# Side-chain substitutions in a minibinder for chorismate mutase

A binding site built largely from β-strands poses a mixed chemical problem. Nonpolar side chains favor being covered, whereas backbone groups and charged side chains that lose their water need new partners. This site on bacterial chorismate mutase presented all of these to a 68-residue minibinder.

Target sequence: MNVRAIRGAITIPENTRESILEGTRELLTEIINRNAINPSDLISLIFTLTTDLNAAFPAVAARDIGLVDVPLMCASELEVPGSLSRCVRILAHLNCEKANDELNHVYLRGAKVLRPDLVK

Starting binder: GMSREEAIAFFERQMELLDLSDYPKAISMTIENLEEDIDPDGRPYWKAKLVFRTKEKDYILNAADLNR

Folding the sequences together gives this model.
């Protein structure tokens, strides 16, 4: 059993609590489903927001879907000119037997531009 | 809720996990401005500035623990 990391990102249509939590819940659910994650293997979930999103802590979405025993942290991203706006990112650390190339990183909506290599 | 000591350990653990996940190679990692606050739902949480110092610049995360 090794520690692995799965990355994901999603864009949010507007800076509201409902939009942030809905998008974060969608992203987190896809990370779990596409990697067949057993929640008991999760070590931590780290959520970041671009600075134009401040209406909710996206980690609340983890509680909404029942991940109540997983350590959760939120953080603000450094704003870089030209970077993607209104973006929530998740970094999931887990105990996993899969090799790194067997992990499915998840980029949804406008965030697909961050990993153009995943379309190859 | 978490005590201050428990909050420090939590943030230290998250910084270690970030280091394992190819966060920029840091010479040092420190916790600054650790304090409690209340979220919009009335839940207490800890917040801190997590500083990852590298040879070229500091990487800063303004972080919150939402385990309560």
């Amino acid at each position: 059993m090794n520690v692995r990391a799965i990355r994901g990102a999603i864009t949010i249509p507007e800076n509201t609590r409902e939009s942030i939590l809905e998008g974060t819940r969608e992203l987190l659910t896809e990370i779990i489903n596409r990697n067949a994650i057993n929640p008991s293997d999760l070590i931590s979930l780290i959520f970041t927001l671009t600075t134009d999103l401040n209406a909710a802590f996206p980690a609340v979405a983890a509680r909404d879907i029942g991940l109540v025993d997983v350590p959760l942290m939120c953080a603000s991203e450094l704003e870089v000119p030209g970077s993607l706006s209104r973006c929530v990112r998740i970094l999931a650390h887990l105990n996993c037997e899969k090799a790194n190339d067997e992990l499915n990183h998840v980029y949804l909506r406008g965030a697909k531009v961050l990993r153009p290599d995943l379309v190859k | 809720g978490m005590s201050r000591e428990e909050a420090i350990a939590f943030f230290e653990r998250q910084m270690e996990l970030l280091d394992l996940s190819d966060y920029p190679k840091a010479i040092s990692m420190t916790i600054e401005n650790l304090e409690e606050d209340i979220d919009p739902d009335g839940r207490p949480y800890w917040k801190a500035k997590l500083v990852f110092r590298t040879k070229e610049k500091d990487y800063i995360l303004n972080a919150a623990d939402l385990n309560r």

All structures and changes in binding were computed, not measured. Each design was made from the running best, initially the starting binder, and compared with it. Substitutions were always in the binder and were carried forward only where stated.

## L to I at position 17, R to S at position 43

Binder L17, in the helix, lay against target I43 and H93, with a backbone hydrogen bond to the latter. Binder R43, on a strand, sat near the like-charged target R63.

The pair rendered the binder less potent in predicted binding. No reliable complex emerged, so neither substitution could be singled out.

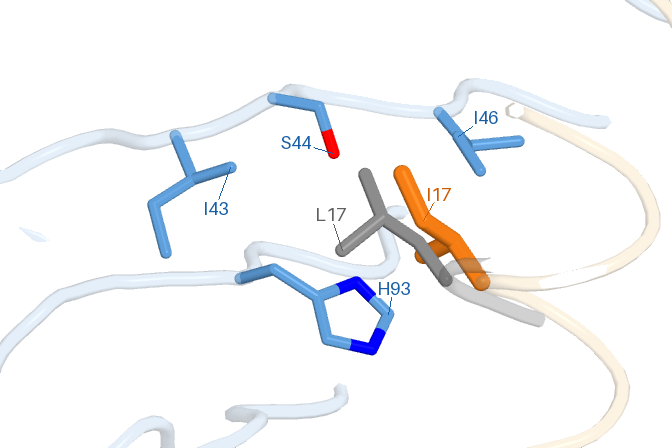
L to I at position 17 near target I43, S44, I46 and H93, with the old side chain gray, the new one orange and target residues blue. In every panel, a dashed line is a polar contact in that particular model; a bond that most other predictions lack is treated as absent in the text.

## R to D at position 43

Binder R43 placed a positive charge close to target R63. With that charge reversed, predicted binding was essentially unaffected.

D43 found no lasting partner, although binder D22 gained a salt bridge to target R7. Repulsion between the arginines was probably a minor cost, and R43 stayed.

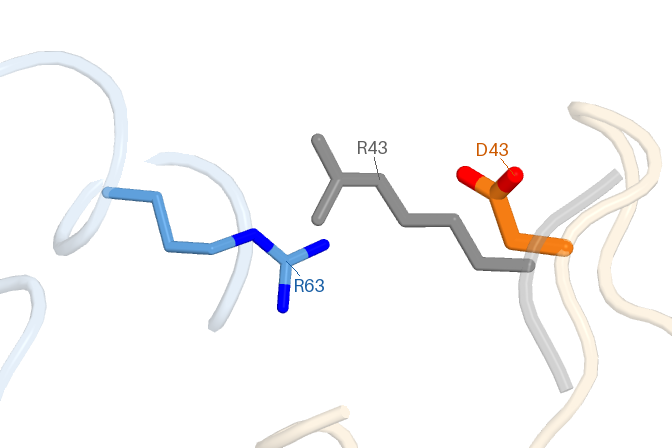
R to D at position 43, with target R63.

## D to V at position 22, D to S at position 65

Binder D22, in the helix, had no steady contact, and strand residue D65 grazed target L72. The predicted consequence for complex formation was a gain, and both substitutions were carried forward.

V22 lightly touched target R7 and L91, while S65 still grazed target L72. Binder R43 now rested on target R63, and binder N67 lost its contacts with target P71 and L72. These shifts did not clearly explain the gain, though removing carboxylates may have made the interface cheaper to desolvate.

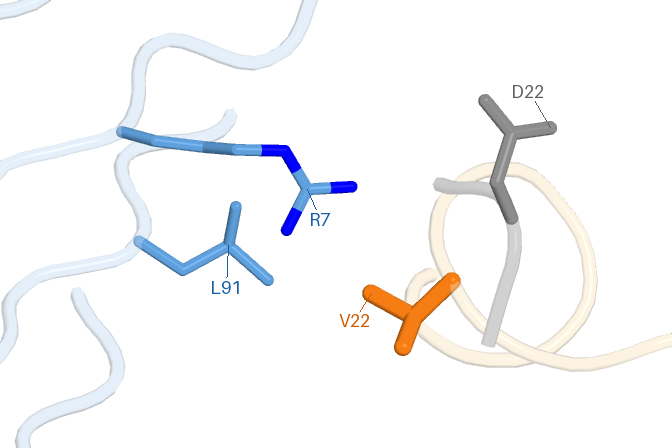
D to V at position 22, with target R7 and L91.

## R to F at position 13, Q to L at position 14

In the binder helix, R13 brushed target I43, while Q14 hydrogen-bonded to target S44 and lay against target M73. The design was predicted to be far less sticky toward the target.

It could not be placed with confidence. Leucine cannot supply glutamine's side-chain hydrogen bond, a plausible cost, but F13 may also have contributed.

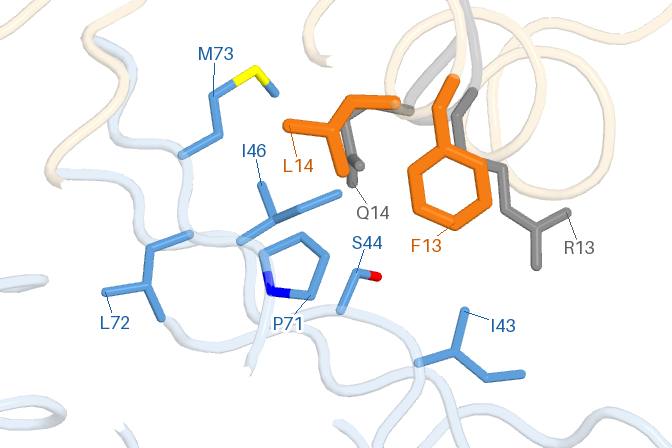
R to F at position 13 and Q to L at position 14, near target I43, S44 and M73.

## F to L at position 11, L to R at position 61

Binder F11, in the helix, covered target M73, and strand residue L61 covered target A75. Introduced into the running best, the pair produced a large loss in predicted binding.

The binding geometry was uncertain. Either shrinking an aromatic residue or putting charge at a nonpolar contact could have been responsible.

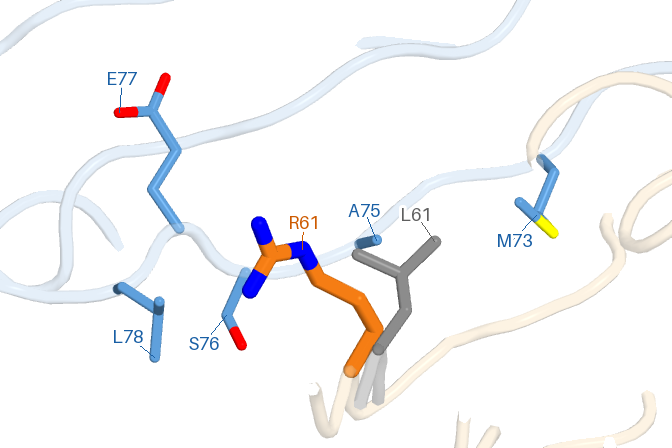
L to R at position 61, near target M73, A75 and S76.

## L to I at position 66, R to N at position 68

Binder L66, on a strand, touched target F57 and A59 and paired its backbone with target L72. The binder's terminal R68 rested on target D69 and V70. As a result of the substitutions, predicted affinity was gained, and both were kept.

I66 preserved the leucine's contacts and added target C74. N68 hydrogen-bonded to the backbone of target L67 and V70 and touched target V68 and L72. A strand-favoring β-branched residue and a short amide both plausibly suited this stretch, but neither was tested alone.

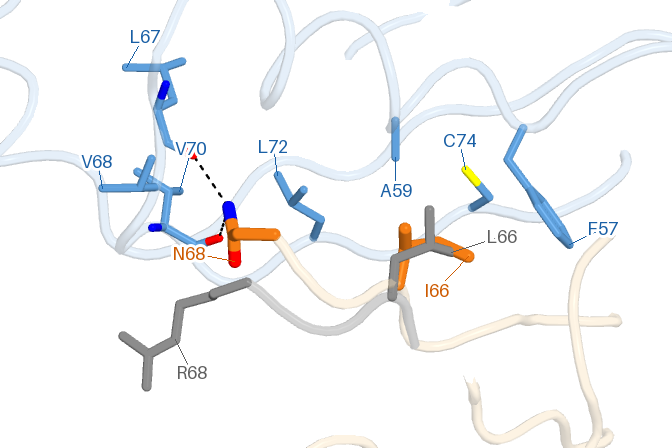
L to I at position 66 and R to N at position 68, near target F57, A59, V70, L72 and C74.

## S to V at position 21, N to E at position 62

Binder S21, in the helix, touched and hydrogen-bonded to target H93, and its backbone bonded to target R7. Binder N62, in a loop, paired backbones with target S76. This design was predicted to bind far less potently.

V21 lay against target A5 instead, and binder L20 lost contact with target V3. Because E62 kept its backbone bond, the missing serine interactions were the likelier cause, though the added charge could have mattered.

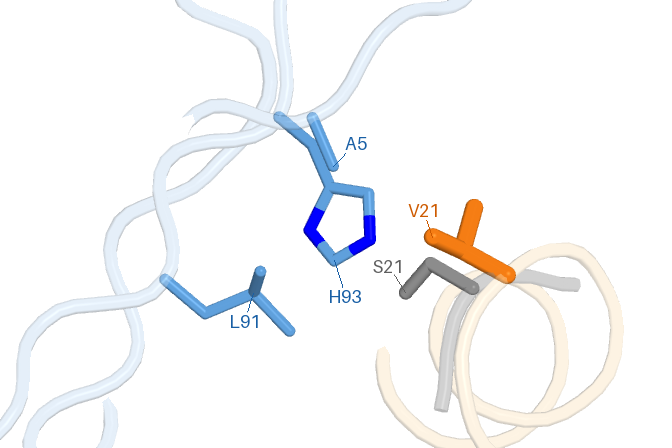
S to V at position 21, with target A5, L91 and H93.

## A to Y at position 63

Binder A63, in a loop, sat against target M73. With tyrosine there, predicted binding improved, and the design became the running best.

Y63 only skimmed target C74, A75 and S76. However, binder S65 gained a backbone bond with target C74, and binder N67 settled against target F57 and A59. Binder F10, S21 and A64 lost packing against target M73, H93 and F57, respectively. The benefit may have come from a repositioned neighboring strand more than from the ring's own contacts.

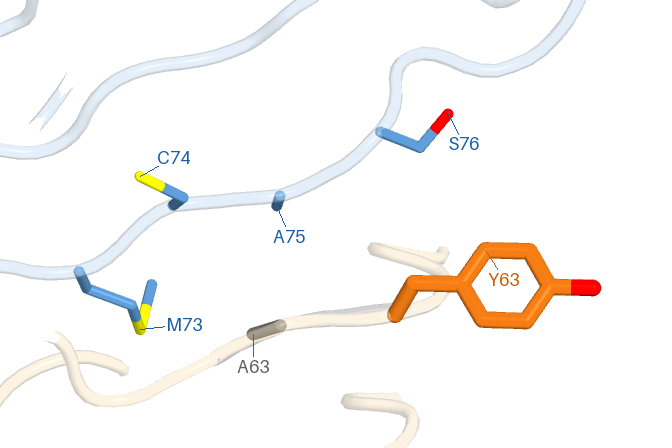
A to Y at position 63, with target M73, C74, A75 and S76.

## F to Y at position 10

Binder F10, in the helix, rested on target P71. The computed consequence of adding a hydroxyl was a large loss of binding.

No dependable arrangement was found. The hydroxyl may have crowded the site or been buried without a partner.

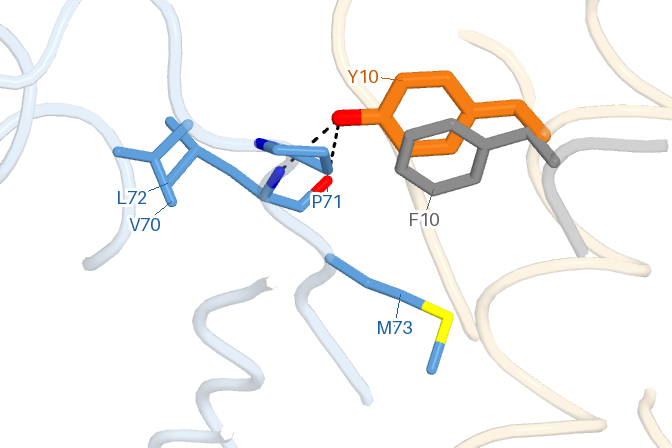
F to Y at position 10, with target V70, P71, L72 and M73.

## F to Y at position 10, N to H at position 62

Binder F10 contacted target P71, and binder N62 shared a backbone bond with target S76. Together, the substitutions made the binder far less sticky in the prediction.

The complex was poorly defined. Y10 alone had been enough for a large loss, so H62 could only be said not to have rescued it.

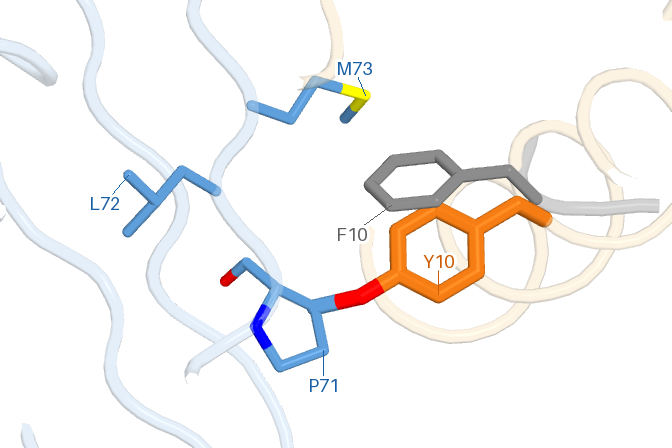
F to Y at position 10, with target P71, L72 and M73.

## N to V at position 62, N to W at position 68

These binder loop asparagines hydrogen-bonded to the backbone of target S76 and L72, respectively. Replacing both in the running best produced a steep loss in modelled binding.

There were no trustworthy contacts to inspect. Valine might have strained the loop, or tryptophan might have been too bulky.

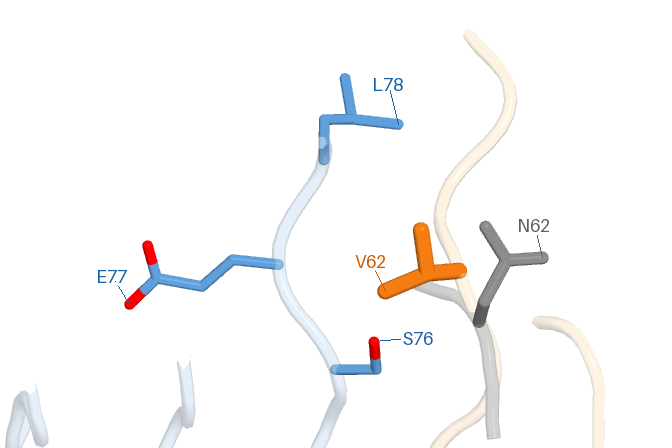
N to V at position 62, with target S76, E77 and L78.

## F to Y at position 10, L to S at position 50

Binder F10 met target P71, while strand residue L50 met target M73. With both replaced, much predicted affinity was lost.

The binder had no convincing placement. Serine would offer the methionine less nonpolar cover, but its effect could not be separated from that of Y10.

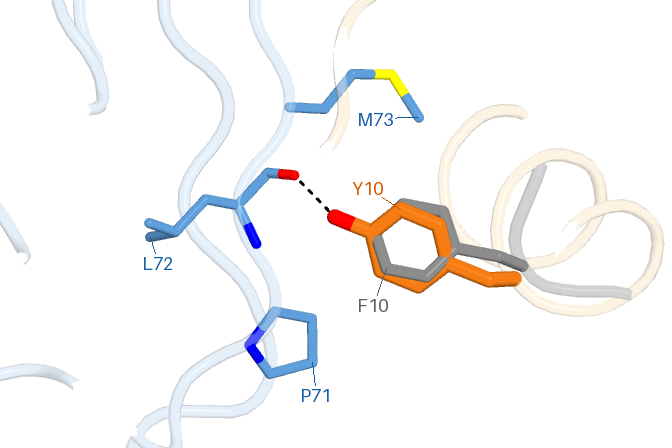
F to Y at position 10, beside target P71, L72 and M73.

## D to K at position 19

Binder D19, in the helix, had no persistent target contact. Lysine rendered the binder more potent in predicted binding and was carried forward.

K19 had no steady partner either, although binder S21 regained its packing against target H93. The contacts explained little, and an indirect effect on the helix or on overall charge was possible.

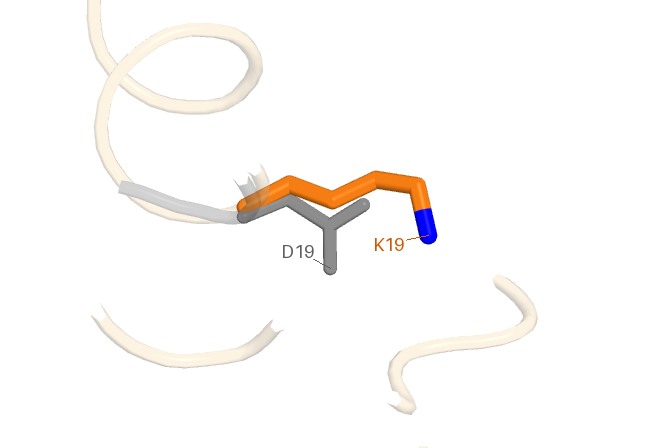
D to K at position 19, with no target residue close enough to draw.

## Q to T at position 14

Binder Q14 hydrogen-bonded to target S44 while lying against target M73. With threonine in its place, predicted binding suffered greatly.

T14 touched target I46 and M73, and binder A64 also reached that methionine, but the hydrogen bond was gone. Threonine was probably too short to make it, and added packing did not compensate. The earlier leucine design had likewise lacked the amide.

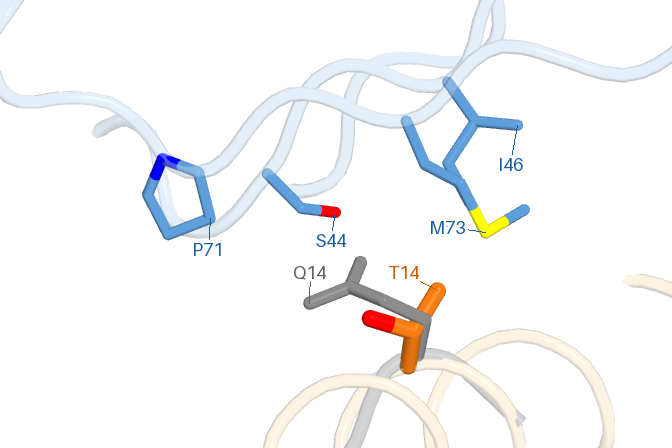
Q to T at position 14, with target S44, I46, P71 and M73.

## S to N at position 21, L to V at position 61

Binder S21 bonded to target R7 and H93, and binder L61 covered target A75. For complex formation, the predicted consequence was a large loss.

No clear binding mode emerged. Asparagine may have been too large for the serine's space, or valine too short to replace leucine.

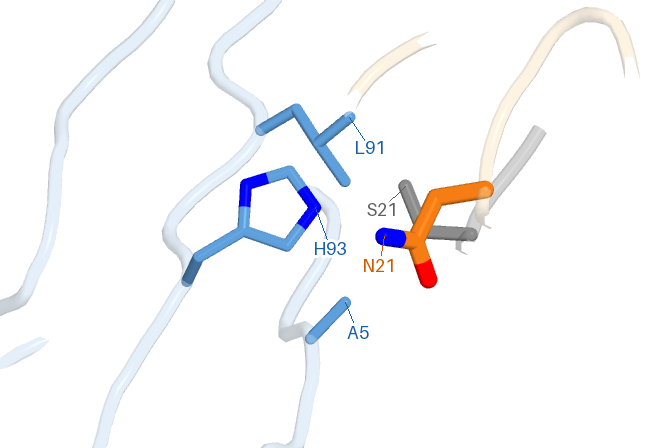
S to N at position 21, with target A5, L91 and H93.

## L to V at position 61

Binder L61, lying against target A75, was now replaced on its own. The modelled binder became far less sticky toward the target.

V61 scarcely reached the alanine. Binder N62 and S65 lost their backbone bonds to target S76 and C74, and binder L50 left target M73, although binder F10 and Y63 gained packing. Leucine's reach apparently supported the strand pairing, and its absence could have sufficed to explain the preceding design.

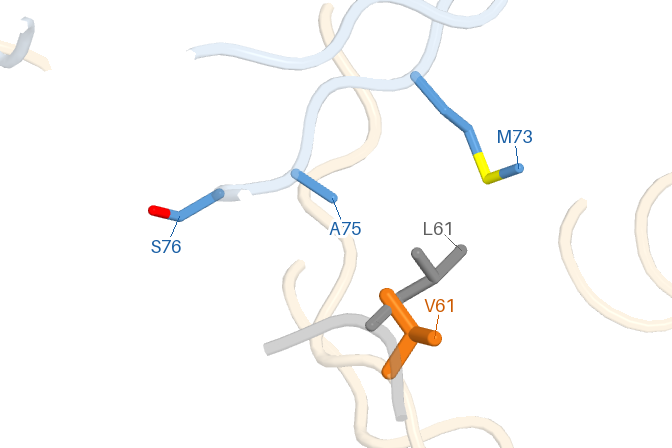
L to V at position 61, with target M73, A75 and S76.

## L to I at position 17, N to L at position 67

Binder L17 contacted target I43 and H93. Binder N67, in a loop, touched target F57, A59 and C74 and hydrogen-bonded with target R63, L72 and C74. Introducing both substitutions produced a large predicted loss in binding.

The interface could not be modelled reliably. L67 lacked the amide that had bonded to the target backbone, but I17 had also appeared in an earlier lower-ranked design, so either could have contributed.

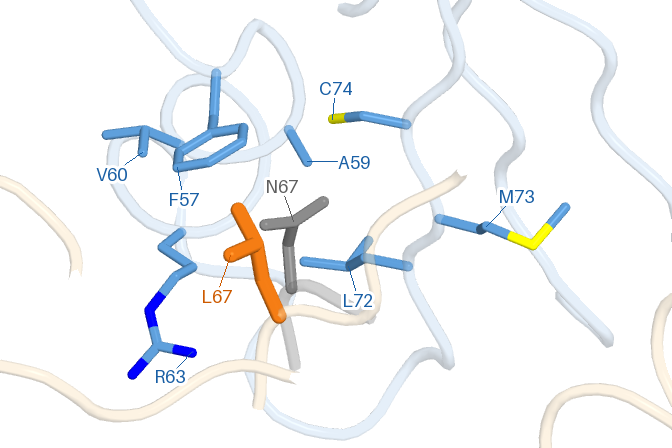
N to L at position 67, near target F57, A59, R63, L72 and C74.

## F to H at position 10

Binder F10 laid its ring against target P71. As a result of this substitution, computed affinity fell sharply.

H10 still touched the proline, and binder I66 gained target M73. However, binder N67 lost its packing against target F57 and A59 and its backbone bond with target L72. Taken with tyrosine, histidine suggested that position 10 needed a nonpolar ring and that aromaticity alone was insufficient.

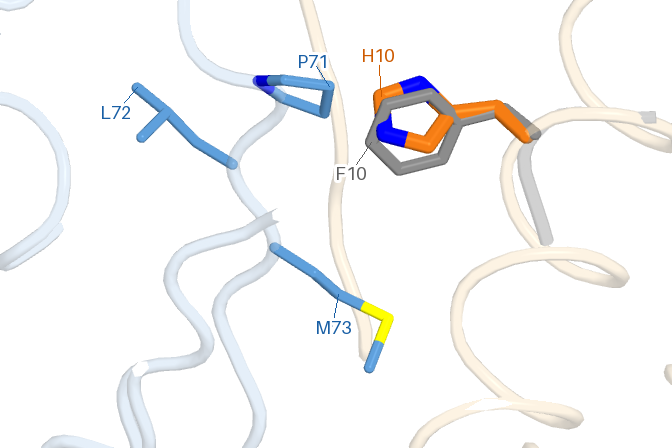
F to H at position 10, with target P71, L72 and M73.

## Y to V at position 63, N to Y at position 68

Binder Y63 skimmed target C74, A75 and S76, and binder N68 bonded to the backbone of target L72. The pair left the binder far less potent in predicted binding.

V63 lay against target M73 and A75, while Y68 touched target V60 and bonded through its backbone to target R63. The backbone bond with target C74 moved from binder S65 to A64, and binder L61 and N67 lost target A75 and F57, respectively. The strand may have slipped, with neither substitution isolated as the cause.

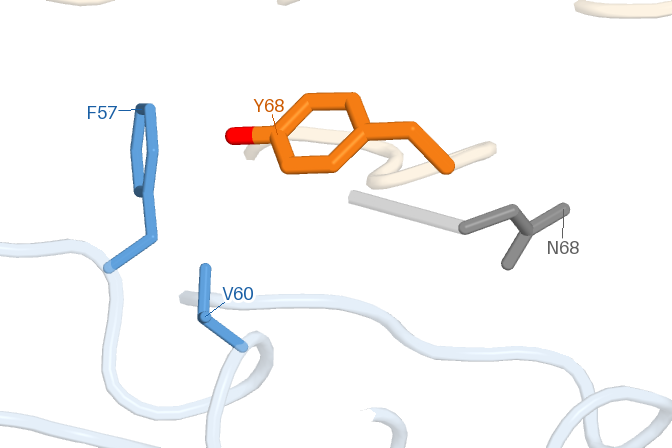
N to Y at position 68, with target F57 and V60 and the old binder overlaid on the new pose.

## The overall best design

The best design carried D to K at position 19, D to V at position 22, A to Y at position 63, D to S at position 65, L to I at position 66 and R to N at position 68. It ranked far above the start in predicted binding, with a confidently modelled interface.

Final binder: GMSREEAIAFFERQMELLKLSVYPKAISMTIENLEEDIDPDGRPYWKAKLVFRTKEKDYILNYASINN

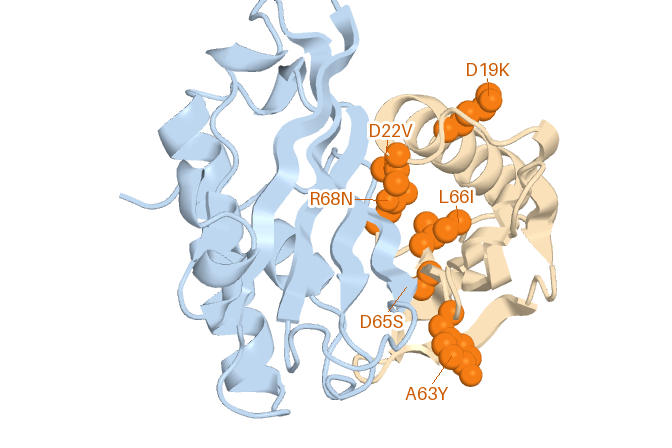
The final complex, with the target pale blue, the binder pale orange and side chains that differ from the start as orange spheres.

## What the target wanted from a binder

The predictions favored nonpolar cover from binder F11 and L50 over target M73, binder L17 and L18 over target I43 and I46, and binder Y45 over target F57, although none was tested alone. Single substitutions gave firmer support to a nonpolar ring at position 10 against target P71, a long amide at position 14 reaching target S44, and leucine at position 61 against target A75.

They also favored a small hydrogen-bonding residue at position 21 beside target H93, asparagines at positions 67 and 68, and backbone pairing of binder positions 62, 65 and 67 with target S76, C74 and L72. Tyrosine at position 63 appeared to support that pairing. Designs without aspartate at positions 19, 22 and 65 ranked higher, though only position 19 was isolated.

The changes to avoid, by these predictions, were polar rings at position 10, shorter side chains at positions 14 and 61, and extra packing gained at the expense of hydrogen bonds.